# Side-chain replacements in a minibinder against a VapC ribonuclease

The target was a VapC toxin family PIN domain ribonuclease from unclassified Bacteroidota.

Target sequence: MRYAFDTGYFFSLFGQPNDTVRSSWSDLREGSATGIVSGTVLFELKRHALVGRLSASDVDILIARAETAFRVVWMGSVSHAERVAGLAHGEGLSMADALVLAAALEANAARLYTGDRDLLALDGFESLEIADV

Starting binder sequence: MTRRERRYREMMFYLRKAVNFLKKYAKKNGLNADFVELFGGDLENVKAILVAYVKNAEDPKDEYLKKALKEYLKAKAFA

Predicted complex (target, then binder):
């Protein structure tokens, strides 16, 4: 099963993980799920560490493992950029949320884990389950 | 028990020891030991914790980090 994650998921993982975060992470450890992140999530995590909202150690750990532990989806083509723009415009999403959604769809995620209300409102979009953390 | 299964059990035995030292380091330094436990389930993740903690440590010669490294290297020998 393929799980996509936004930046808010990692805030929970580093801090006070709830049962949803613990269970989804356990699925990755057991190999019953694989993880997907947009490249923008890595950017946001590093930026939050630089401004002191996240531990530099925690973010360094994740970044060191990111490209091996996850499928990282980059905005690496005109076609992907057009898809992100279409999602942002059509669904009223910020650029960051549109990048996260586009990454999940591009990677054929079955589920996106997020606490973001704008993304949660799109539960079932293109058959993507969007689960609250 | 097969040879592969025995080696995996040996690897995990030492890896658990490394994680326990990293959790002690985390508690001592105001870091999240629960995150260490959740993340530290394989050699590469434990290596990433070790590297990041040493990189960001005020005392990179901390005894818990030294002990964690020693146990990590034992675990790696069975990989």
């Amino acid at each position: 099963m393929r799980y996509a994650f936004d930046t808010g998921y990692f805030f929970s993982l580093f801090g006070q993980p709830n049962d949803t975060v613990r269970s989804s992470w356990s699925d990755l450890r057991e190999g019953s799920a694989t993880g997907i992140v947009s490249g923008t999530v890595l950017f946001e995590l590093k930026r939050h560490a630089l401004v002191g909202r996240l531990s530099a150690s925690d973010v360094d750990i994740l970044i060191a493992r990111a490209e091996t532990a996850f499928r990282v989806v980059w905005m690496g083509s005109v076609s992907h950029a057009e898809r992100v723009a279409g999602l942002a415009h059509g669904e009223g999403l910020s650029m960051a949320d549109a990048l996260v959604l586009a990454a999940a769809l591009e990677a054929n995620a079955a589920r996106l884990y997020t606490g973001d209300r704008d993304l949660l409102a799109l539960d079932g979009f293109e058959s993507l389950e969007i689960a609250d953390v | 028990m097969t040879r592969r299964e025995r080696r995996y059990r040996e690897m995990m035995f030492y890896l658990r020891k490394a994680v326990n030292f990293l959790k002690k380091y985390a508690k001592k330094n105001g870091l999240n030991a629960d995150f260490v436990e959740l993340f530290g389930g394989d050699l590469e993740n434990v290596k990433a914790i070790l590297v990041a903690y040493v990189k960001n440590a005020e005392d990179p010669k901390d005894e818990y980090l030294k002990k964690a490294l020693k146990e990590y290297l034992k675990a790696k020998a069975f990989a």

Nothing here was measured; every structure and every outcome is a prediction.

## Step 1: Leu38Trp/Asn45Asp/Asn56Leu

The triple replacement Leu38Trp/Asn45Asp/Asn56Leu ranked lower than the starting design, which remained the reference, the best design so far. Originally, binder Leu38 lay against target Pro17 and Arg22, while binder Asn45 and Asn56 hydrogen-bonded to target Arg65 and Asp60, respectively. The variant could not be placed reliably on the target, and the loss could not be assigned to any one replacement.

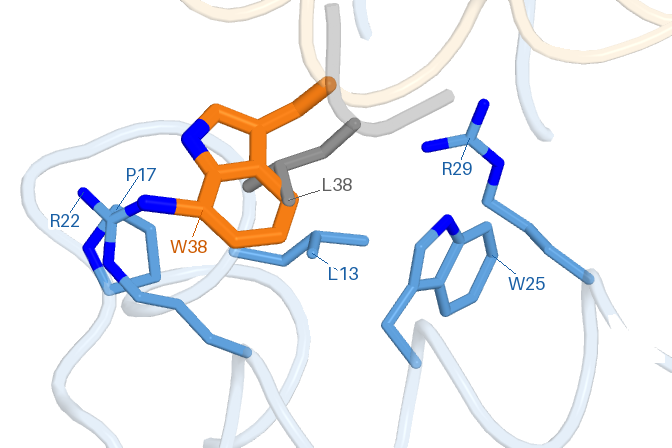
Leu38Trp near target Pro17, Arg22 and Trp25, with the old side chain in gray, the new one in orange and target residues in blue. Each close-up shows one of several predicted models, with close polar atoms joined by dashes; the text goes by what most predictions agree on, which may be fewer bonds.

## Step 2: Asn45Asp

On its own, Asn45Asp left the ranking essentially unchanged. At this position in the binder's third helix, a hydrogen bond to target Arg65 became a salt bridge. An acid suits a neighbouring arginine, but the cost of stripping water from the charges may have offset their attraction. The replacement was not kept.

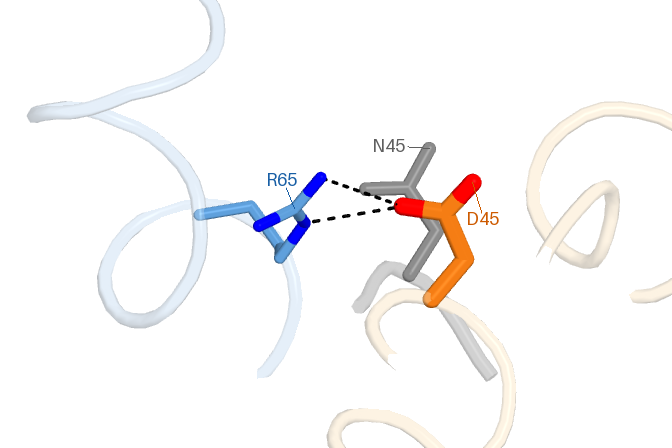
Binder Asn45Asp beside target Arg65.

## Step 3: Phe39Met

Phe39Met, in the binder's second helix, was predicted to strengthen binding. Phenylalanine had rested against target Trp25, Ile61 and Arg65, and methionine retained Trp25 and Ile61. Nearby, binder Leu38 exchanged its packing against target Pro17 for Trp25, and the backbone of binder Gly40 gained a hydrogen bond to target Arg29. A flexible, still hydrophobic side chain may have let this segment settle better around Trp25. The variant became the reference.

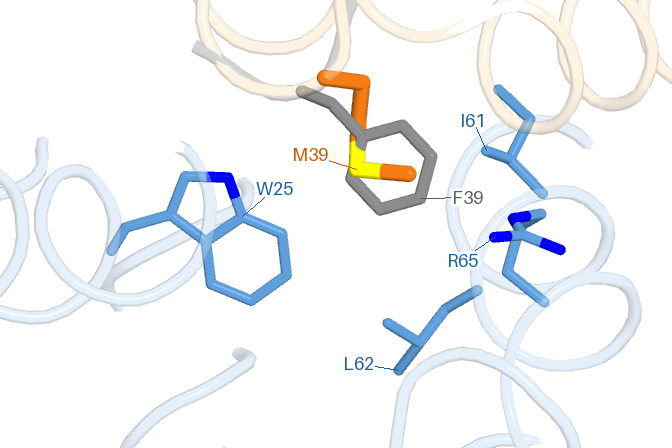
Binder Phe39Met among target Trp25, Ile61, Leu62 and Arg65.

## Step 4: Leu38Lys

With Leu38Lys, the design ranked far lower and was discarded. Leucine had lain against target Trp25 while its backbone hydrogen-bonded to the same residue; with lysine, no dependable bound arrangement emerged. A positive charge was probably ill suited to a nonpolar contact close to target Arg22 and Arg29.

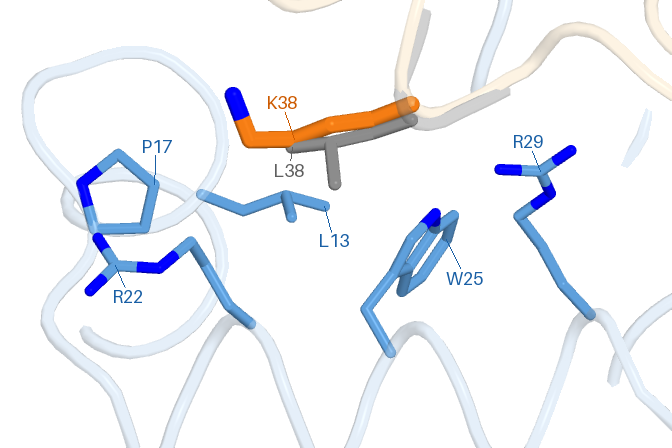
Binder Leu38Lys with target Leu13, Pro17, Arg22, Trp25 and Arg29.

## Step 5: Glu44Val

Glu44Val, in the binder's third helix, was predicted to weaken binding and was not retained. Valine touched target Arg65, as glutamate had. Elsewhere, binder Leu38 regained target Pro17, but binder Met39 lost target Ile61 and binder Asn56 lost a hydrogen bond to target Ser57. Removing a negative charge beside the arginine may have contributed, along with these shifts.

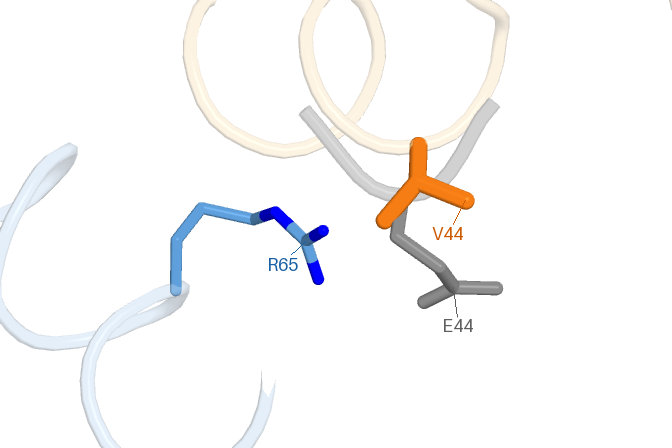
Binder Glu44Val next to target Arg65.

## Step 6: Leu38Ile

The replacement Leu38Ile ranked lower than the reference. Isoleucine still lay against target Trp25 and also reached Leu13, but its backbone hydrogen bond went to target Arg29 instead of Trp25. Binder Met39 again parted from target Ile61. Because leucine and isoleucine are similar in size and hydrophobicity, the result suggested that shape mattered here, and leucine stayed.

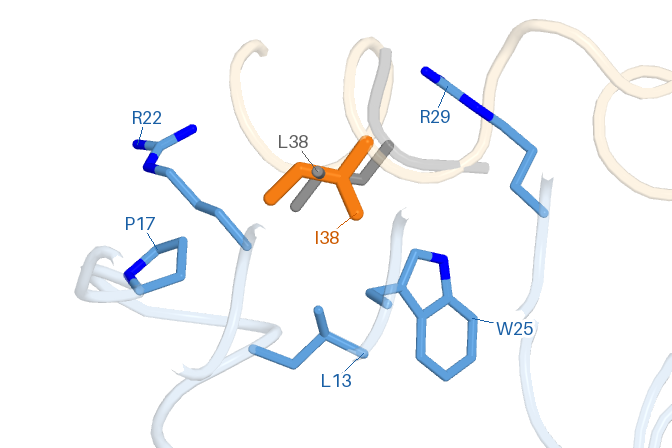
Binder Leu38Ile amid target Leu13, Pro17, Arg22, Trp25 and Arg29.

## Step 7: Leu38Gln

Leu38Gln was predicted to weaken binding, so the reference stood. Glutamine remained against target Trp25 but lacked the backbone hydrogen bond to it, and the backbones of binder Glu37 and Gly40 lost their bonds to target Arg29. A polar amide was probably a poorer partner for the indole ring and may have loosened the surrounding segment.

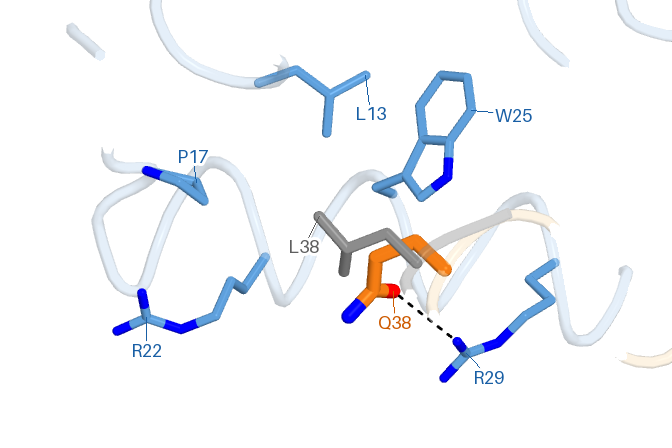
Binder Leu38Gln shown with target Leu13, Pro17, Arg22, Trp25 and Arg29.

## Step 8: Ala48Val

The variant carrying Ala48Val in the third helix ranked lower and was dropped. Alanine had sat against target Arg65, whereas valine met target Ile61 and Ala64. Binder Leu38 lost its backbone bond to target Trp25, and binder Glu44 lost target Arg65. Binder Asn56 traded a hydrogen bond to target Ser57 for packing against target Ala56 and Ser57. The added bulk appeared to shift the binder's seating.

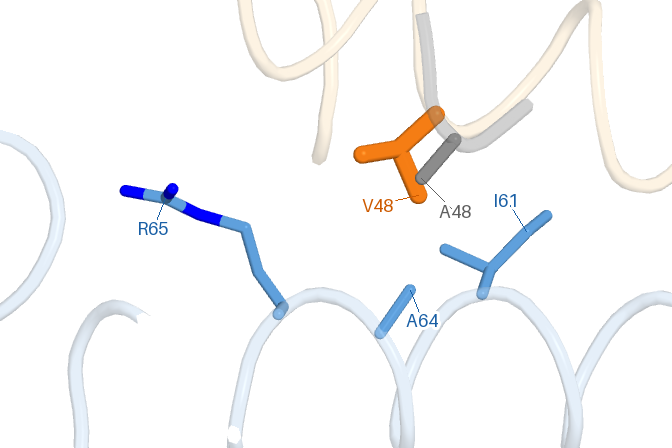
Binder Ala48Val facing target Ile61, Ala64 and Arg65.

## Step 9: Lys55Glu

The charge reversal Lys55Glu was predicted to weaken binding. This third-helix lysine had formed a salt bridge with target Asp60, although it also lay near the positive target Lys46. Glutamate made no persistent contact with either. The attraction to Asp60 seemed to outweigh any repulsion from Lys46, and the binder kept its lysine.

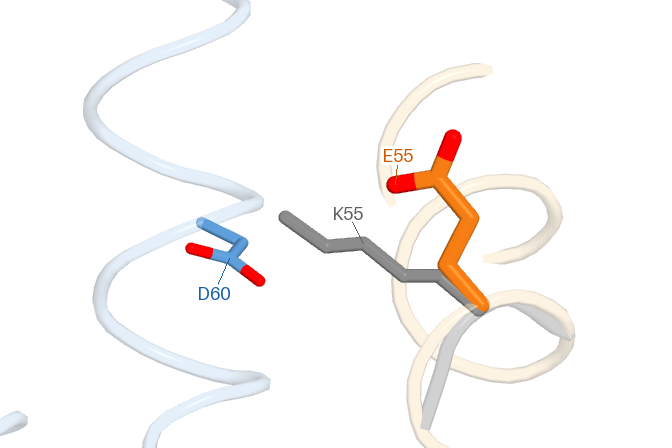
Binder Lys55Glu opposite target Asp60.

## Step 10: Lys55His

Lys55His ranked lower and was set aside. Histidine only grazed target Asp60, where lysine had made a salt bridge, and binder Met39 lost its contact with target Ile61. Being shorter and mostly uncharged at neutral pH, histidine probably lacked both the reach and the charge to stand in for lysine.

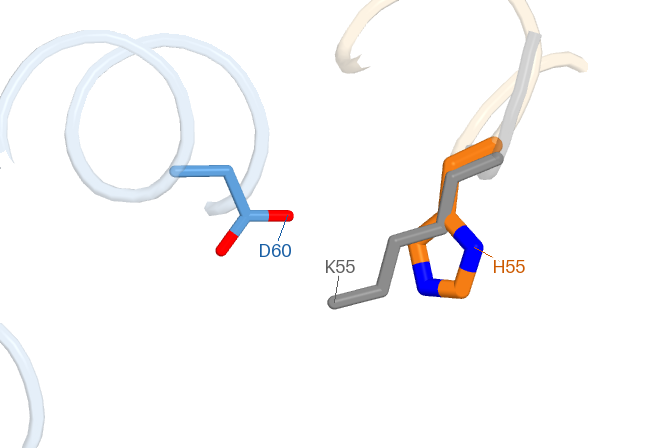
Binder Lys55His with target Asp60.

## Step 11: Thr2Ser/Phe13Lys/Asn45Asp

Together, Thr2Ser/Phe13Lys/Asn45Asp ranked higher, and all three joined Met39 in the new reference. Binder positions 2, in a loop, and 13, in the first helix, had no lasting target contact before or after. Binder Asp45 replaced a hydrogen bond to target Arg65 with salt bridges to both Arg29 and Arg65. Binder Met39 gained contact with Arg65, while the backbones of binder Glu37 and Gly40 released Arg29.

The charge pairing was a plausible contributor. However, Asn45Asp alone had made no clear difference in the starting design, so the gain could not be credited to it.

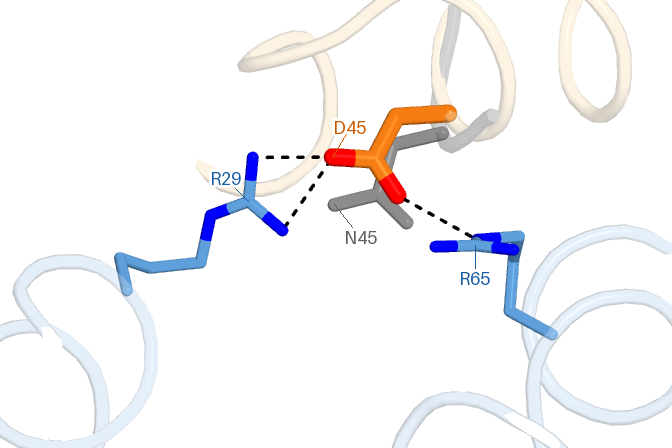
Binder Asn45Asp with target Arg29 and Arg65.

## Step 12: Leu38Val

Leu38Val was predicted to weaken binding greatly and was not adopted. Valine still touched target Trp25, but the backbone hydrogen bond to that residue disappeared. Valine is shorter than leucine and, like isoleucine, branches next to the backbone, so it may have fitted the site poorly. The modest change in contacts did not fully explain so large a loss.

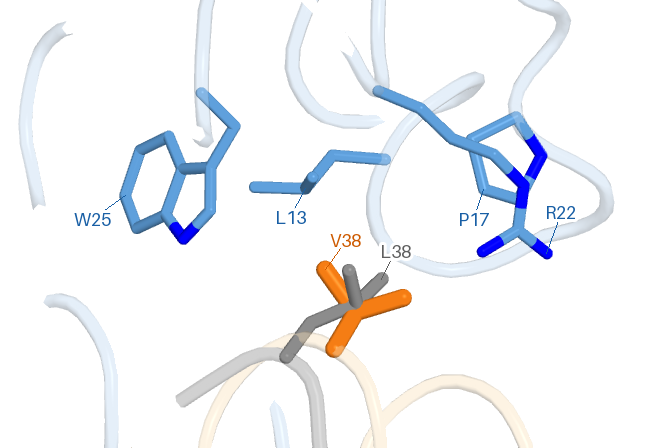
Binder Leu38Val near target Leu13, Pro17, Arg22 and Trp25.

## Step 13: Asn56Asp

Asn56Asp, in the third helix, ranked about level with the reference, which was retained. Asparagine had touched target Ala56 and hydrogen-bonded to target Asp60; aspartate instead put a negative charge near that acid. Binder Asn32 lost its bond to the backbone of target Gly15, while binder Lys55 was no longer close to target Lys46. Relief of that repulsion may have offset the losses, but the contacts gave no clear explanation.

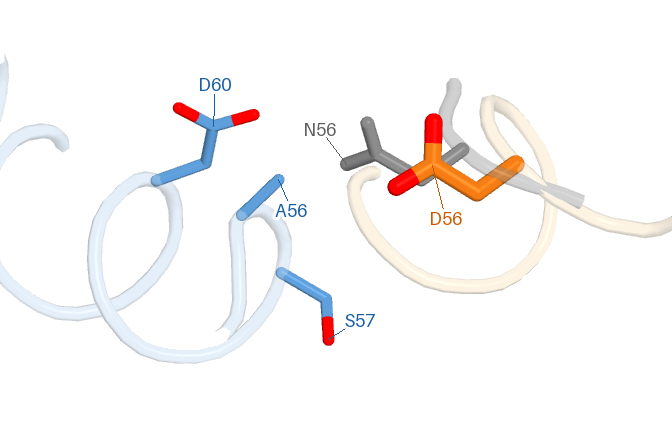
Binder Asn56Asp alongside target Ala56, Ser57 and Asp60.

## Step 14: Phe35Leu/Asp45Glu/Lys55Met

The combination Phe35Leu/Asp45Glu/Lys55Met ranked far lower and was rejected. In the reference, Phe35 of the binder's second helix nestled among target Leu13, Phe14, Asp58 and Ile61. Binder Asp45 paired with target Arg29 and Arg65, and binder Lys55 with target Asp60. The variant's position on the target was uncertain. Losing the aromatic ring, lengthening the acid or removing the positive charge could each have contributed.

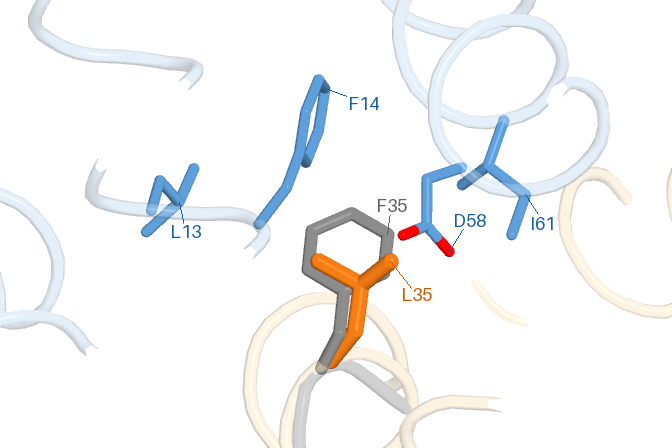
Binder Phe35Leu, with the variant superimposed on the earlier design's pose, beside target Leu13, Phe14, Asp58 and Ile61.

## Step 15: Leu38Trp

As a single replacement, Leu38Trp ranked lower, and leucine was kept. Tryptophan spread across target Leu13, Pro17 and Arg22 as well as Trp25, but its backbone hydrogen bond went to target Arg29 instead of Trp25, as with isoleucine. The broader contact apparently did not make up for losing leucine's particular fit.

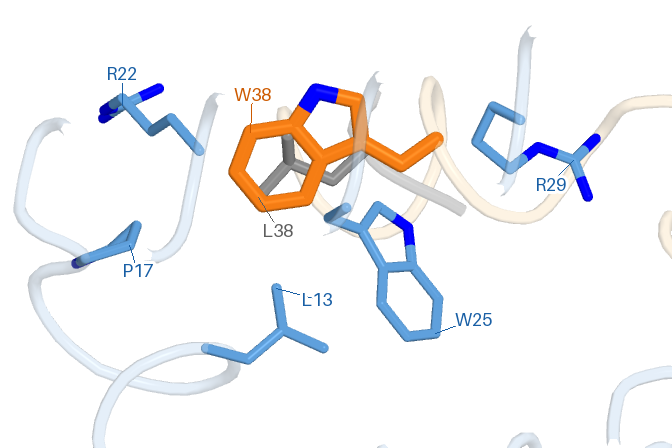
Binder Leu38Trp among target Leu13, Pro17, Arg22, Trp25 and Arg29.

## Step 16: Ala52Met

Ala52Met was predicted to weaken binding sharply, leaving the reference unchanged. Alanine had sat against target Ser57, Asp60 and Ile61, where the binder's third helix met the target. The methionine variant gave no trustworthy model of the complex. Most likely, the surfaces approached too closely here to admit a long side chain.

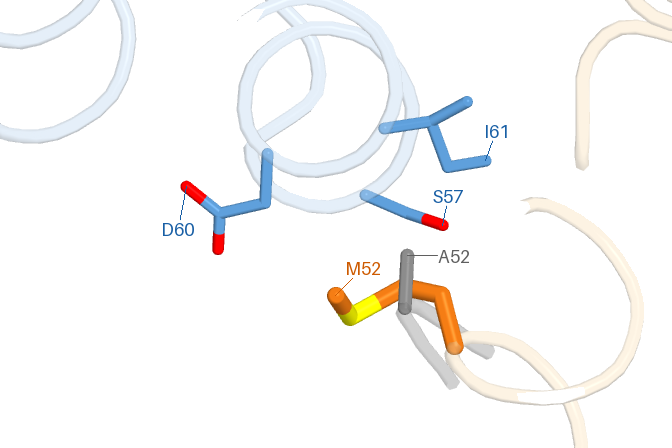
Binder Ala52Met facing target Ser57, Asp60 and Ile61.

## Step 17: Met39His/Asp42Gln/Asp45Asn

With Met39His/Asp42Gln/Asp45Asn, the design ranked far lower and was not carried forward. Binder Met39 had lain against target Trp25, Ile61 and Arg65. Binder Asp42, in a loop, had formed a salt bridge with Arg65, and binder Asp45 with both Arg29 and Arg65. The variant had no well-defined binding mode. It made a hydrophobic contact more polar and removed acids beside the target's arginines, but these effects could not be separated.

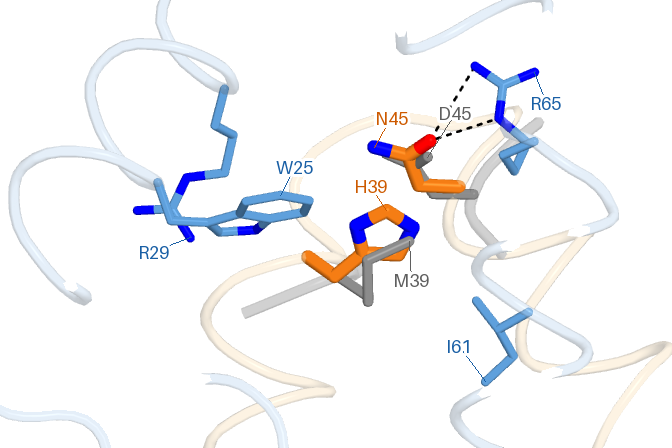
Binder Met39His/Asp45Asn with target Trp25, Arg29, Ile61 and Arg65.

## Step 18: Asn56His

Asn56His ranked far higher and became the reference. Histidine preserved asparagine's contact with target Ala56 and its hydrogen bond to target Asp60, and added packing against target Ser57. The imidazole ring may have covered more of this surface while still offering a hydrogen-bond donor, although that small addition only partly explained the size of the gain.

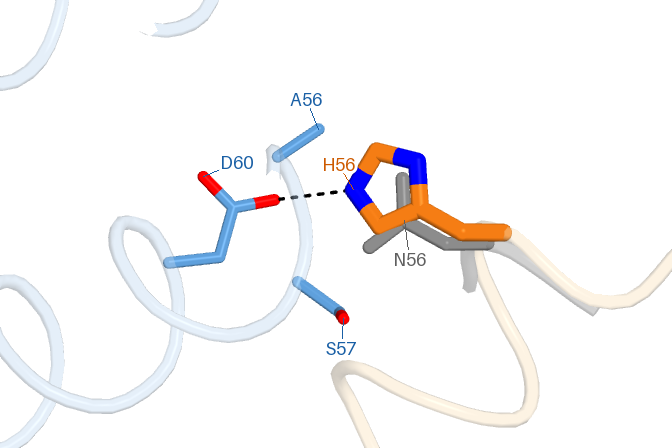
Binder Asn56His against target Ala56, Ser57 and Asp60.

## The resulting design: Thr2Ser/Phe13Lys/Phe39Met/Asn45Asp/Asn56His

The best design combined the replacements from steps 3, 11 and 18. It ranked far higher than the starting design, and its interface was predicted with confidence.

Final binder sequence: MSRRERRYREMMKYLRKAVNFLKKYAKKNGLNADFVELMGGDLEDVKAILVAYVKHAEDPKDEYLKKALKEYLKAKAFA

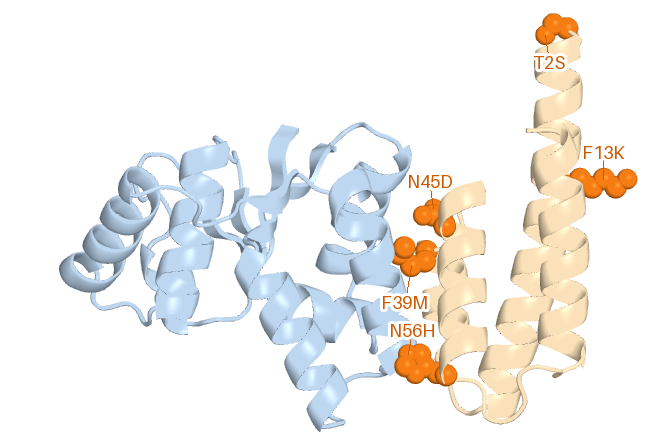
The whole final complex, with the target in pale blue, the binder in pale orange and side chains that differ from the start as orange spheres.

## What the predictions favored

The predictions favored a hydrophobic centre in which binder Phe35, Leu38, Met39 and Ile49 covered target Leu13, Phe14, Trp25 and Ile61. Methionine was preferred to phenylalanine at position 39, and leucine outranked every alternative tried at 38. Binder Asn32 bonded to the backbone of target Phe14 and Gly15, and binder Tyr53 touched target Ser57, but neither was varied; Ile49 was also untested, and Phe35 was never changed alone.

Around this centre, the favored design placed acids, binder Asp42, Glu44 and Asp45, near target Arg65, although only Glu44 was supported by a single replacement. Target Asp60 was best met by a positive lysine at binder position 55 and a hydrogen-bonding histidine at 56.

The predictions argued against enlarging binder Ala48 or Ala52, removing the positive charge at 55, or putting charged, polar, β-branched or bulky aromatic side chains at 38. Extra contacts did not by themselves raise a design's rank, and bulkier side chains ranked lower when they displaced existing interactions, such as the backbone hydrogen bond to target Trp25.